The starting design is a 119-residue nanobody directed at a winged helix-turn-helix domain-containing protein from Methanobrevibacter. All structures and effects on binding here are computed estimates, not measurements. Numbering is sequential along each chain.

Target: MLFDIPLCTIIEDEEISDEELEKLLDELEDLTDEKQDMEIISLLSRSKKRLEVLESLKNENKIPSVISKDINDSSHHISKYLKTLKESGLVVCLNENDKRYRYYSITPKGTKYLNIVKNKK

Starting design: EVQLLESGGGLVQPGGSLRLSCAASGRIDDADALAWFRQAPGKERELVSEINRLGFTVYADSVKGRFTISRDNSKNTLYLQMNSLKPEDTAVYYCNALYEGPEGPEHYWGQGTLVTVSS

Predicted complex (target, then binder):
């Protein structure tokens, strides 16, 4: 006997306390973090050069031209690596409004994954 | 905003030399890097040499010791001195300027100049 059986009725019958909702949101966040971890570890494991860029930034903020000298690679390639690392949240540009110098810094997230990938070896 | 025009290409015998020039319409002393690329028929475009803002240079292994990149900011010009040319150096050579923009790297390309190394 179905009176009103939308999906909303199932949700409403499962009264969720504020504590239970917070637990579910925490679990969802944990699953999202695991997927992100796998994607970032894959990105870094497939690219020795991106690892070298992160390592170059580990203790010092740098402009791309200095990174180029550190890892002996062209600024053309370095800019490509920095773009993908920035899109993944592993580095940030400290002065995006300055047209002459773009200093980059490794983020805490970047340091985390750098250590994870380095320790696998 | 930056326009690049290559010149100095041509036909040369193996062992010969050529000097490529790249004249720019805008300031290149603000560029983060200036470079020469080349593309041979049926191949991907490849980096030949780069000089960056700090004066650091990079060369492809295949041209190291034979080619020299340089720039003259007063003439707003990038150069590639090519010595001991080989048939494998035959390609269209492109000038490139890289600027780090607020939304990422911006590349400016010339139209290319043909270098043919042949008997």
């Amino acid at each position: 006997m179905l009176f009103d059986i939308p999906l909303c009725t199932i949700i409403e019958d499962e009264e969720i306390s504020d504590e239970e909702l917070e637990k579910l949101l925490d679990e969802l966040e944990d699953l999202t973090d695991e997927k992100q971890d796998m994607e970032i570890i894959s990105l870094l494991s497939r690219s020795k050069k991106r690892l070298e860029v992160l390592e170059s930034l580990k203790n010092e903020n740098k402009i791309p031209s200095v990174i180029s000298k550190d890892i002996n690679d062209s600024s053309h390639h370095i800019s490509k690596y920095l773009k993908t690392l920035k899109e993944s949240g592993l580095v940030v540009c400290l002065n995006e409004n300055d047209k002459r110098y773009r200093y980059y810094s490794i983020t805490p997230k970047g340091t985390k994954y750098l250590n994870i990938v380095k320790n696998k070896k | 905003e930056v326009q690049l025009l290559e010149s100095g290409g041509g036909l040369v015998q193996p062992g010969g030399s050529l000097r490529l020039s790249c004249a720019a319409s805008g300031r290149i002393d603000d560029a983060d890097a200036l470079a020469w690329f080349r593309q041979a028929p049926g191949k991907e475009r490849e980096l030949v040499s780069e000089i960056n803002r700090l004066g650091f240079t990079v060369y492809a292994d295949s041209v190291k010791g034979r080619f020299t990149i340089s720039r003259d900011n007063s003439k707003n010009t990038l150069y590639l001195q090519m010595n001991s040319l080989k048939p494998e150096d035959t390609a269209v050579y492109y000038c490139n300027a890289l600027y780090e923009g607020p939304e990422g790297p911006e590349h400016y390309w010339g139209q290319g100049t043909l270098v043919t190394v042949s008997s």

CDR2 lies against the target's helical S65, S68 and K69, with the binder's E50 hydrogen-bonding to target S75 and H76. The binder's F37, N96, L98 and H107 gather around H76, while CDR3 extends to target P64, S79 and R102. Each variant is built on and compared with the incumbent, the best design so far.

## Variant 1

With A33L and L54T, predicted affinity is far lower. In the incumbent, A33 grazes target S75 and L54 rests against target S65 and V66. Leucine may crowd the first site, but the variant cannot be placed reliably, leaving the cause open.

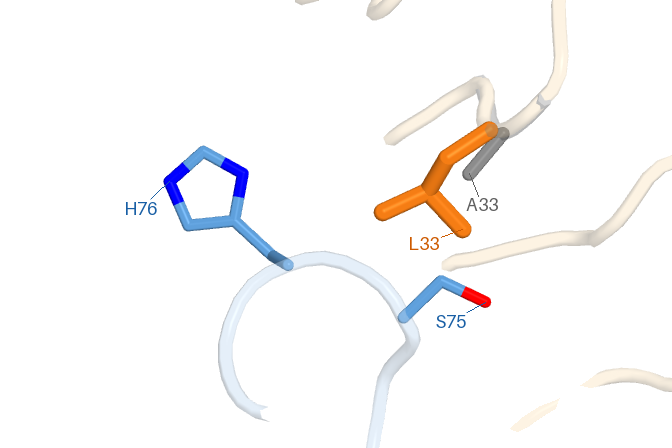
A33L near target S75 and H76, overlaid on the incumbent's pose, with the old side chain gray, the new orange and target residues blue. Throughout, dashed lines are the polar contacts of just the one model drawn; the text goes by what most predictions agree on, which may be fewer bonds.

## Variant 2

The E50H, F56Y variant is predicted to bind much worse. E50 hydrogen-bonds to the target backbone at S75 and H76, and F56 covers target S68 and K69. No dependable pose emerges; histidine plausibly cannot reproduce the carboxylate's bonds.

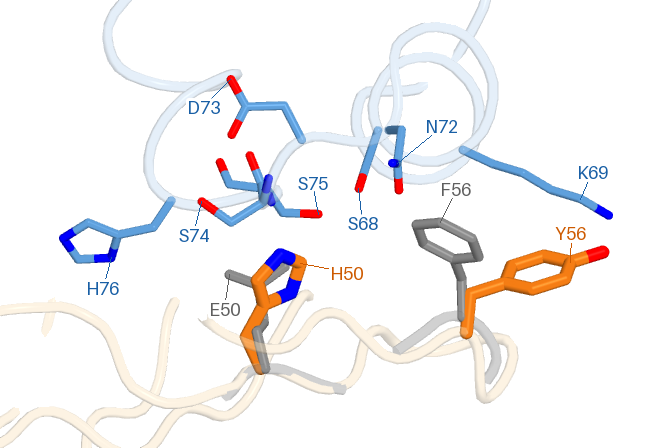
E50H and F56Y near target S68, K69, S75 and H76, overlaid on the incumbent's pose.

## Variant 3

If the binder takes on A33Y and P105Q, its engagement is expected to be impaired. Tyrosine adds bulk beside target S75, and glutamine replaces a rigid proline lying against target S79. The resulting pose is uncertain, and either could be responsible.

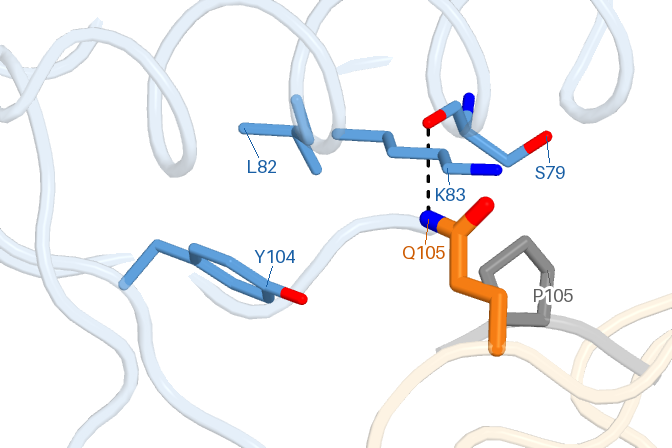
P105Q near target S79 and K83.

## Variant 4

With E100Q and P102A installed, the design is predicted to be a roughly equivalent binder. Glutamine keeps the contact with target P64 and the backbone hydrogen bond to target R102, but loses the bond to S79 and the packing against R102. Alanine, like proline, only skims the target. The charge at binder position 100 appears dispensable, and the incumbent stays.

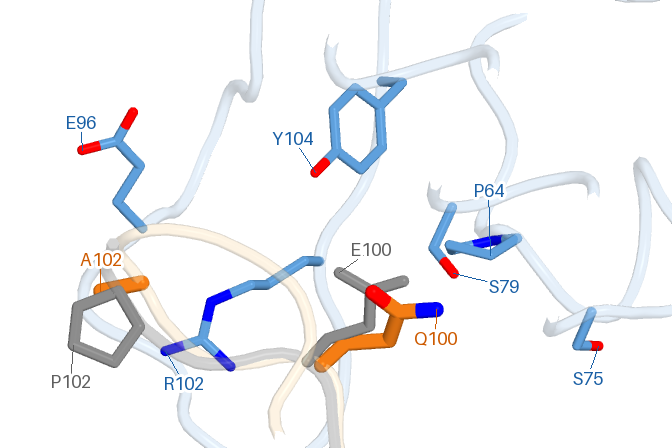
E100Q and P102A near target P64, S79, E96 and R102.

## Variant 5

F56G with L98Y gives far lower predicted affinity and no trustworthy pose. Glycine removes the ring covering target S68 and K69, while tyrosine may be too large for leucine's place against target S75 and H76.

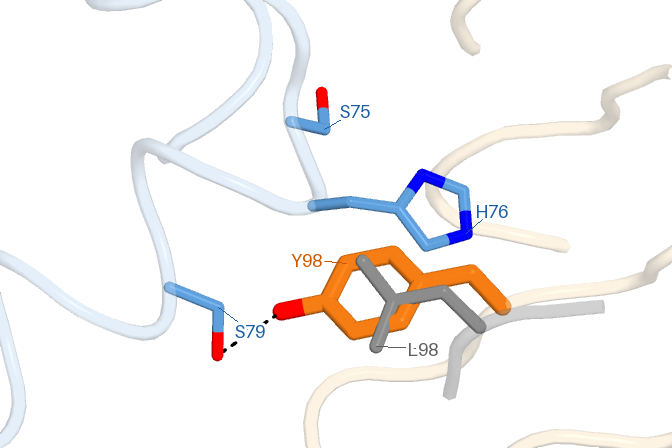
L98Y near target S75, H76 and S79.

## Variant 6

Binding of the E50V, H107A variant is computed to be much worse, and its placement is unresolved. Valine cannot make E50's side-chain hydrogen bonds, and alanine removes a ring touching target H76. Both substitutions therefore strip groups from the same target patch.

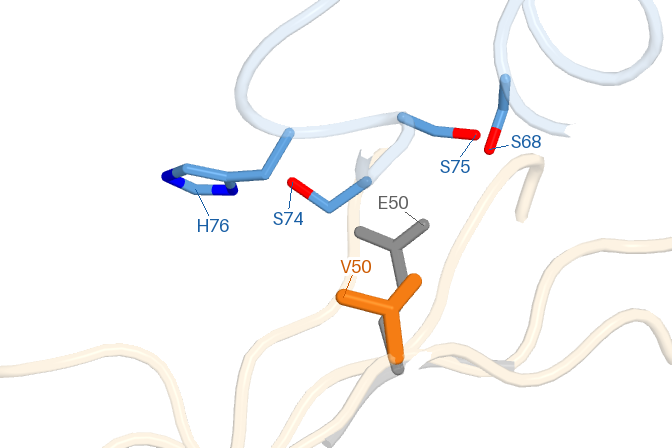
E50V near target S74, S75 and H76, overlaid on the incumbent's pose.

## Variant 7

N52H and P102N are expected to impair engagement severely. N52 hydrogen-bonds to the backbone of target S65, whereas P102 only brushes target E96 and R102. Histidine may fit asparagine's site poorly, though no credible pose supports this.

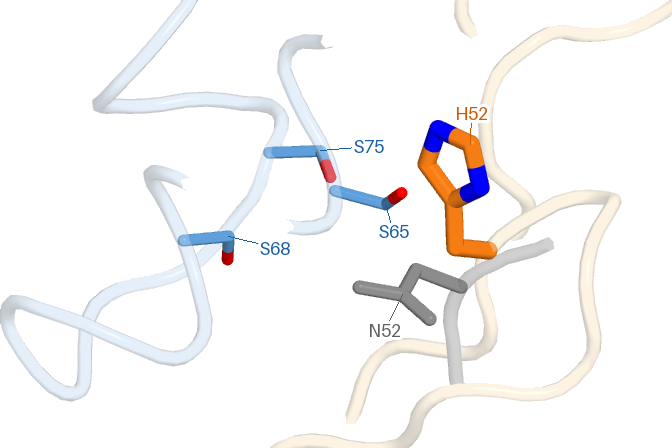
N52H near target S65, S68 and S75.

## Variant 8

Carrying F56D and E100L, the design is predicted to be a far inferior binder, with no reliable pose. Aspartate offers little of the ring's surface to target S68 and K69. Leucine cannot keep the side-chain bond to target S79, but the glutamine variant lost that bond without evident cost, so suspicion leans toward F56D.

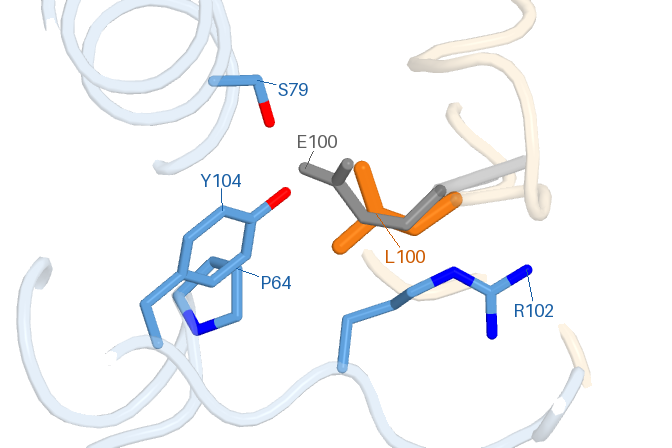
E100L near target P64, S79 and R102, overlaid on the incumbent's pose.

## Variant 9

For F56W with N96M, predicted affinity is far lower. Both enlarge contacting residues, one against target S68 and K69, the other against target H76. Crowding is possible, but the pose is too uncertain to tell.

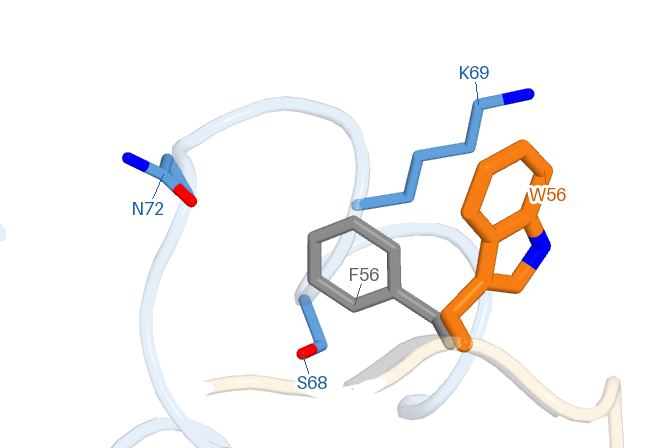
F56W near target S68, K69 and N72.

## Variant 10

The N96Y, P102V variant is predicted to bind worse and has no settled pose. Tyrosine puts a large ring where asparagine meets target H76. Since binder position 102 has only marginal contacts and accepted alanine, N96Y is the likelier cause.

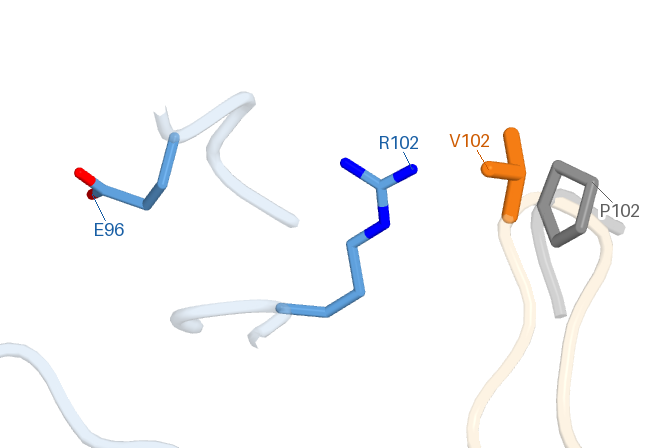
P102V near target E96 and R102.

## Variant 11

With D32R and L54V, engagement is expected to suffer greatly, and placement is unreliable. D32 lies at the edge of target S65 and R100, where arginine could bring charge repulsion. Valine shortens the side chain touching target S65 and V66.

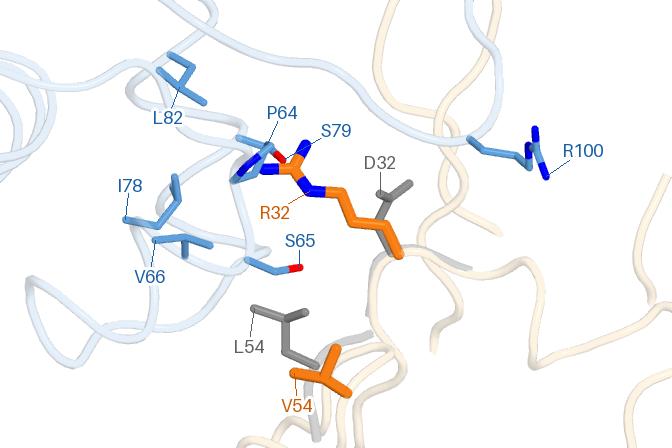
D32R and L54V near target S65, V66 and R100, overlaid on the incumbent's pose.

## Variant 12

With V58Y and G101E installed, the design is predicted to be a superior binder and becomes the incumbent. Valine hardly reaches target D73 and S74; tyrosine lies against both and against H77, plausibly filling unused space. E101, like glycine, only grazes target R102, although their charges are complementary.

Elsewhere, the binder's L47 gains contact with target H77 and its P102 with target R102, while N52 switches its hydrogen bond from target S65 to S75. Neither substitution is tested alone.

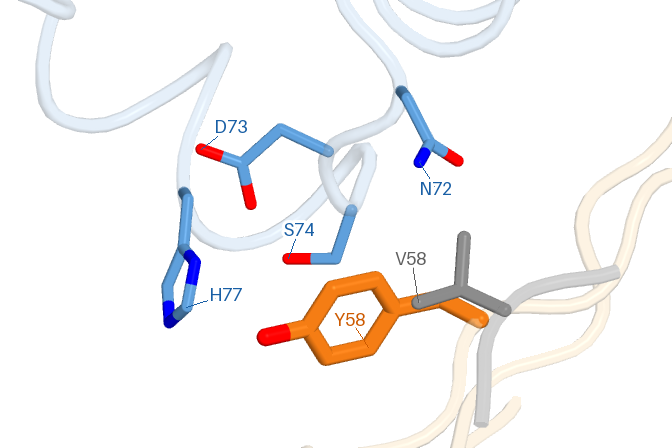
V58Y near target D73, S74 and H77.

## Variant 13

N52A with L98T gives far lower predicted affinity than the new incumbent. Alanine cannot keep the hydrogen bond to target S75, and threonine offers less hydrophobic surface to target S75 and H76. No convincing pose is found.

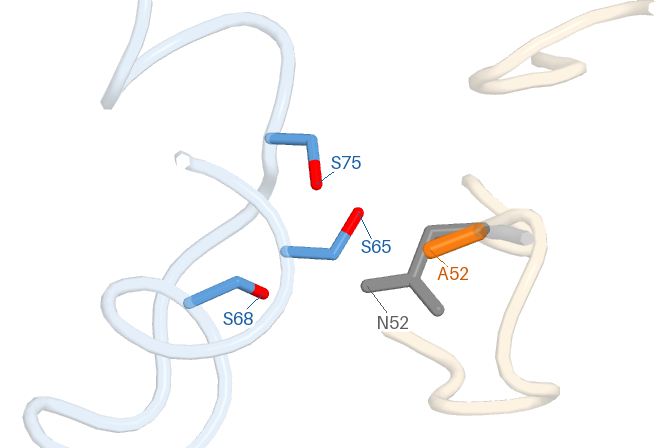
N52A near target S65, S68 and S75, overlaid on the incumbent's pose.

## Variant 14

Binding of the N52L, H107Y variant is computed to be much worse, with its position unresolved. Leucine approximates asparagine's size but cannot bond to target S75, suggesting that polarity matters there. Tyrosine also enlarges a residue that now only skirts target H76.

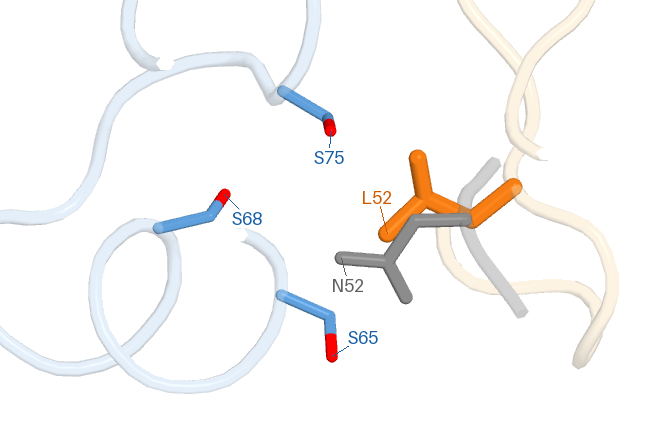
N52L near target S65, S68 and S75.

## Variant 15

If the binder takes on E100N and H107D, its engagement is expected to be enhanced, and both are carried forward. Asparagine keeps glutamate's contacts with target P64, S79 and R102 and restores a backbone hydrogen bond to R102. Aspartate turns a marginal contact with target H76 into a hydrogen bond, as suits a carboxylate beside histidine. The binder's E50 and N96 lose their packing against H76.

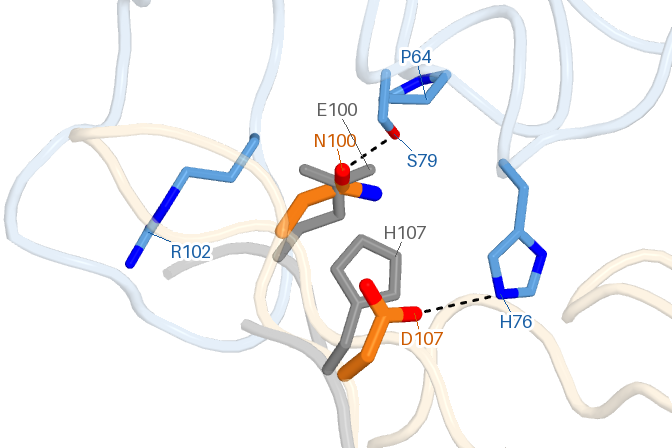
E100N and H107D near target P64, H76, S79 and R102.

## Variant 16

With R53A and G104N, the design is predicted to be a far inferior binder. R53 hydrogen-bonds to the backbone of target R100 and leans on target Y101, while G104 grazes target K83. Neither replacement holds a lasting contact. The binder's N100 also loses its packing against target P64 and R102, and D32 its backbone bond to target S65, suggesting wider loosening.

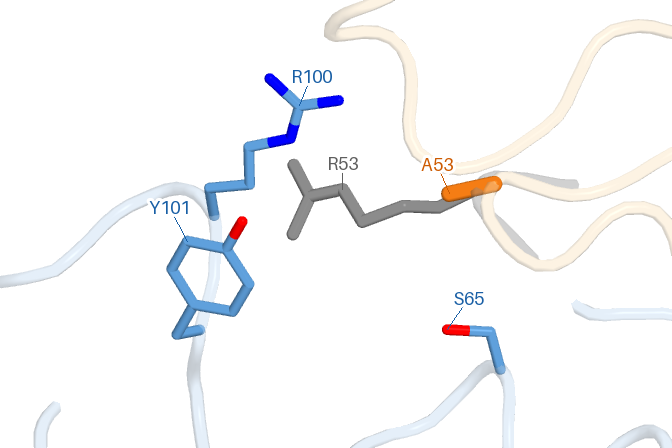
R53A near target S65, R100 and Y101.

## Variant 17

For L54G with N100I, predicted affinity is higher, and this variant becomes the incumbent. Glycine gives up most of leucine's contact with target S65 and V66. Isoleucine trades hydrogen bonds to target S79 and R102 for packing against P64 and S79. The binder's D32 loses its bond to target S65, and R53 its contact with target Y101.

These mostly lost contacts do not explain the gain. Isoleucine may suit the nonpolar proline ring, or glycine may ease the CDR2 turn.

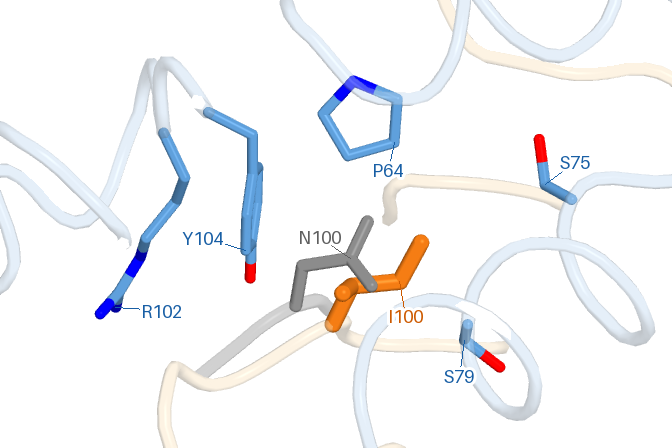
N100I near target P64, S79 and R102.

## Variant 18

The L98T, G104H variant is predicted to bind much worse. Threonine exchanges leucine's packing against target S75 and H76 for a hydrogen bond to H76, and histidine makes no persistent contact. The binder's I100 gains contact with target S75 and E103 a salt bridge to target K86. However, P102 loses target E96, P105 loses target S79, and D107 loses its bond to H76, so the new polar contacts apparently fail to compensate.

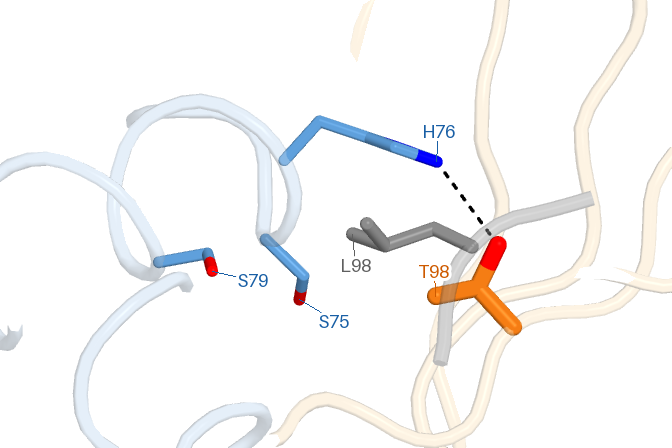
L98T near target S75, H76 and S79.

## Variant 19

N52S and L98F are expected to impair engagement severely. Serine scarcely reaches target S65 and S75, losing asparagine's hydrogen bond. Phenylalanine keeps leucine's contacts and adds target S79, but the binder's P105 loses S79 and D107 its bond to target H76. The larger ring may displace its neighbors.

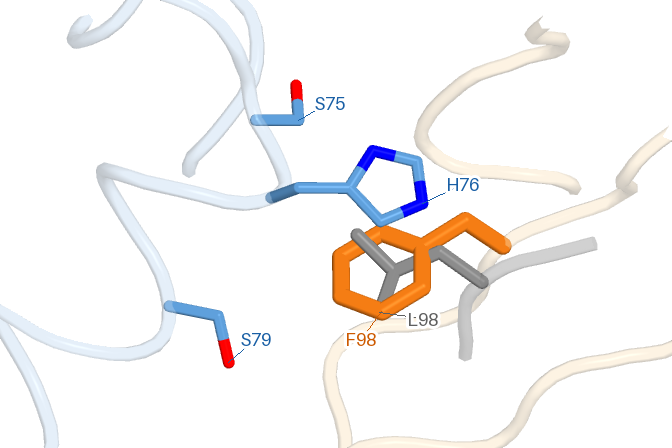
L98F near target S75, H76 and S79.

## The resulting design

The best design overall is variant 17, carrying L54G, V58Y, E100I, G101E and H107D relative to the start. Its predicted binding is far better than the starting design's, and its modelled interface is moderately confident.

Final design: EVQLLESGGGLVQPGGSLRLSCAASGRIDDADALAWFRQAPGKERELVSEINRGGFTYYADSVKGRFTISRDNSKNTLYLQMNSLKPEDTAVYYCNALYIEPEGPEDYWGQGTLVTVSS

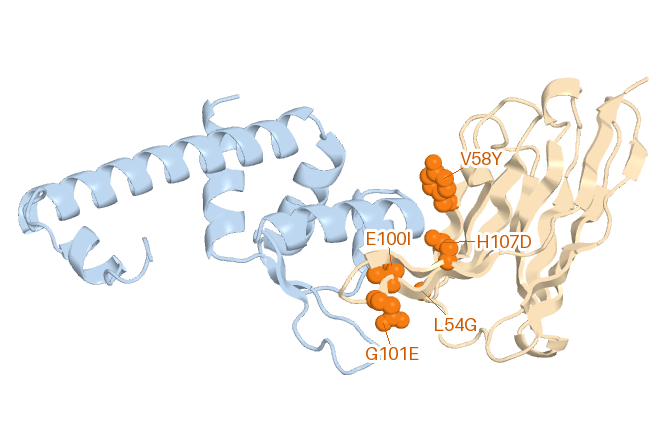
The whole final complex, with the target pale blue, the binder pale orange and side chains differing from the start as orange spheres.

Because substitutions were paired, preferences at single positions remain inferences. The predictions favor an interface centered on target S75 and H76, with hydrogen bonds from the binder's E50, N52, N96 and D107 and hydrophobic support from F37 and L98. They favor aromatic cover alongside: F56 over target S68, K69 and N72, and Y58 over target D73 and S74.

In CDR3, they favor isoleucine at binder position 100 against target P64 and S79, though polar residues also fit, and proline at 105 against S79. The target's loop arginines pair with acidic residues, target R100 with binder D30 and target R102 with binder E101, while binder R53 bonds to the R100 backbone. Binder position 54 needs no side chain.

The predictions argue against replacing the binder's E50, N52, F56 or L98, even with similar residues, against truncating R53, and against adding bulk at binder positions 33, 96 or 104. Every variant making such a change is predicted to bind worse.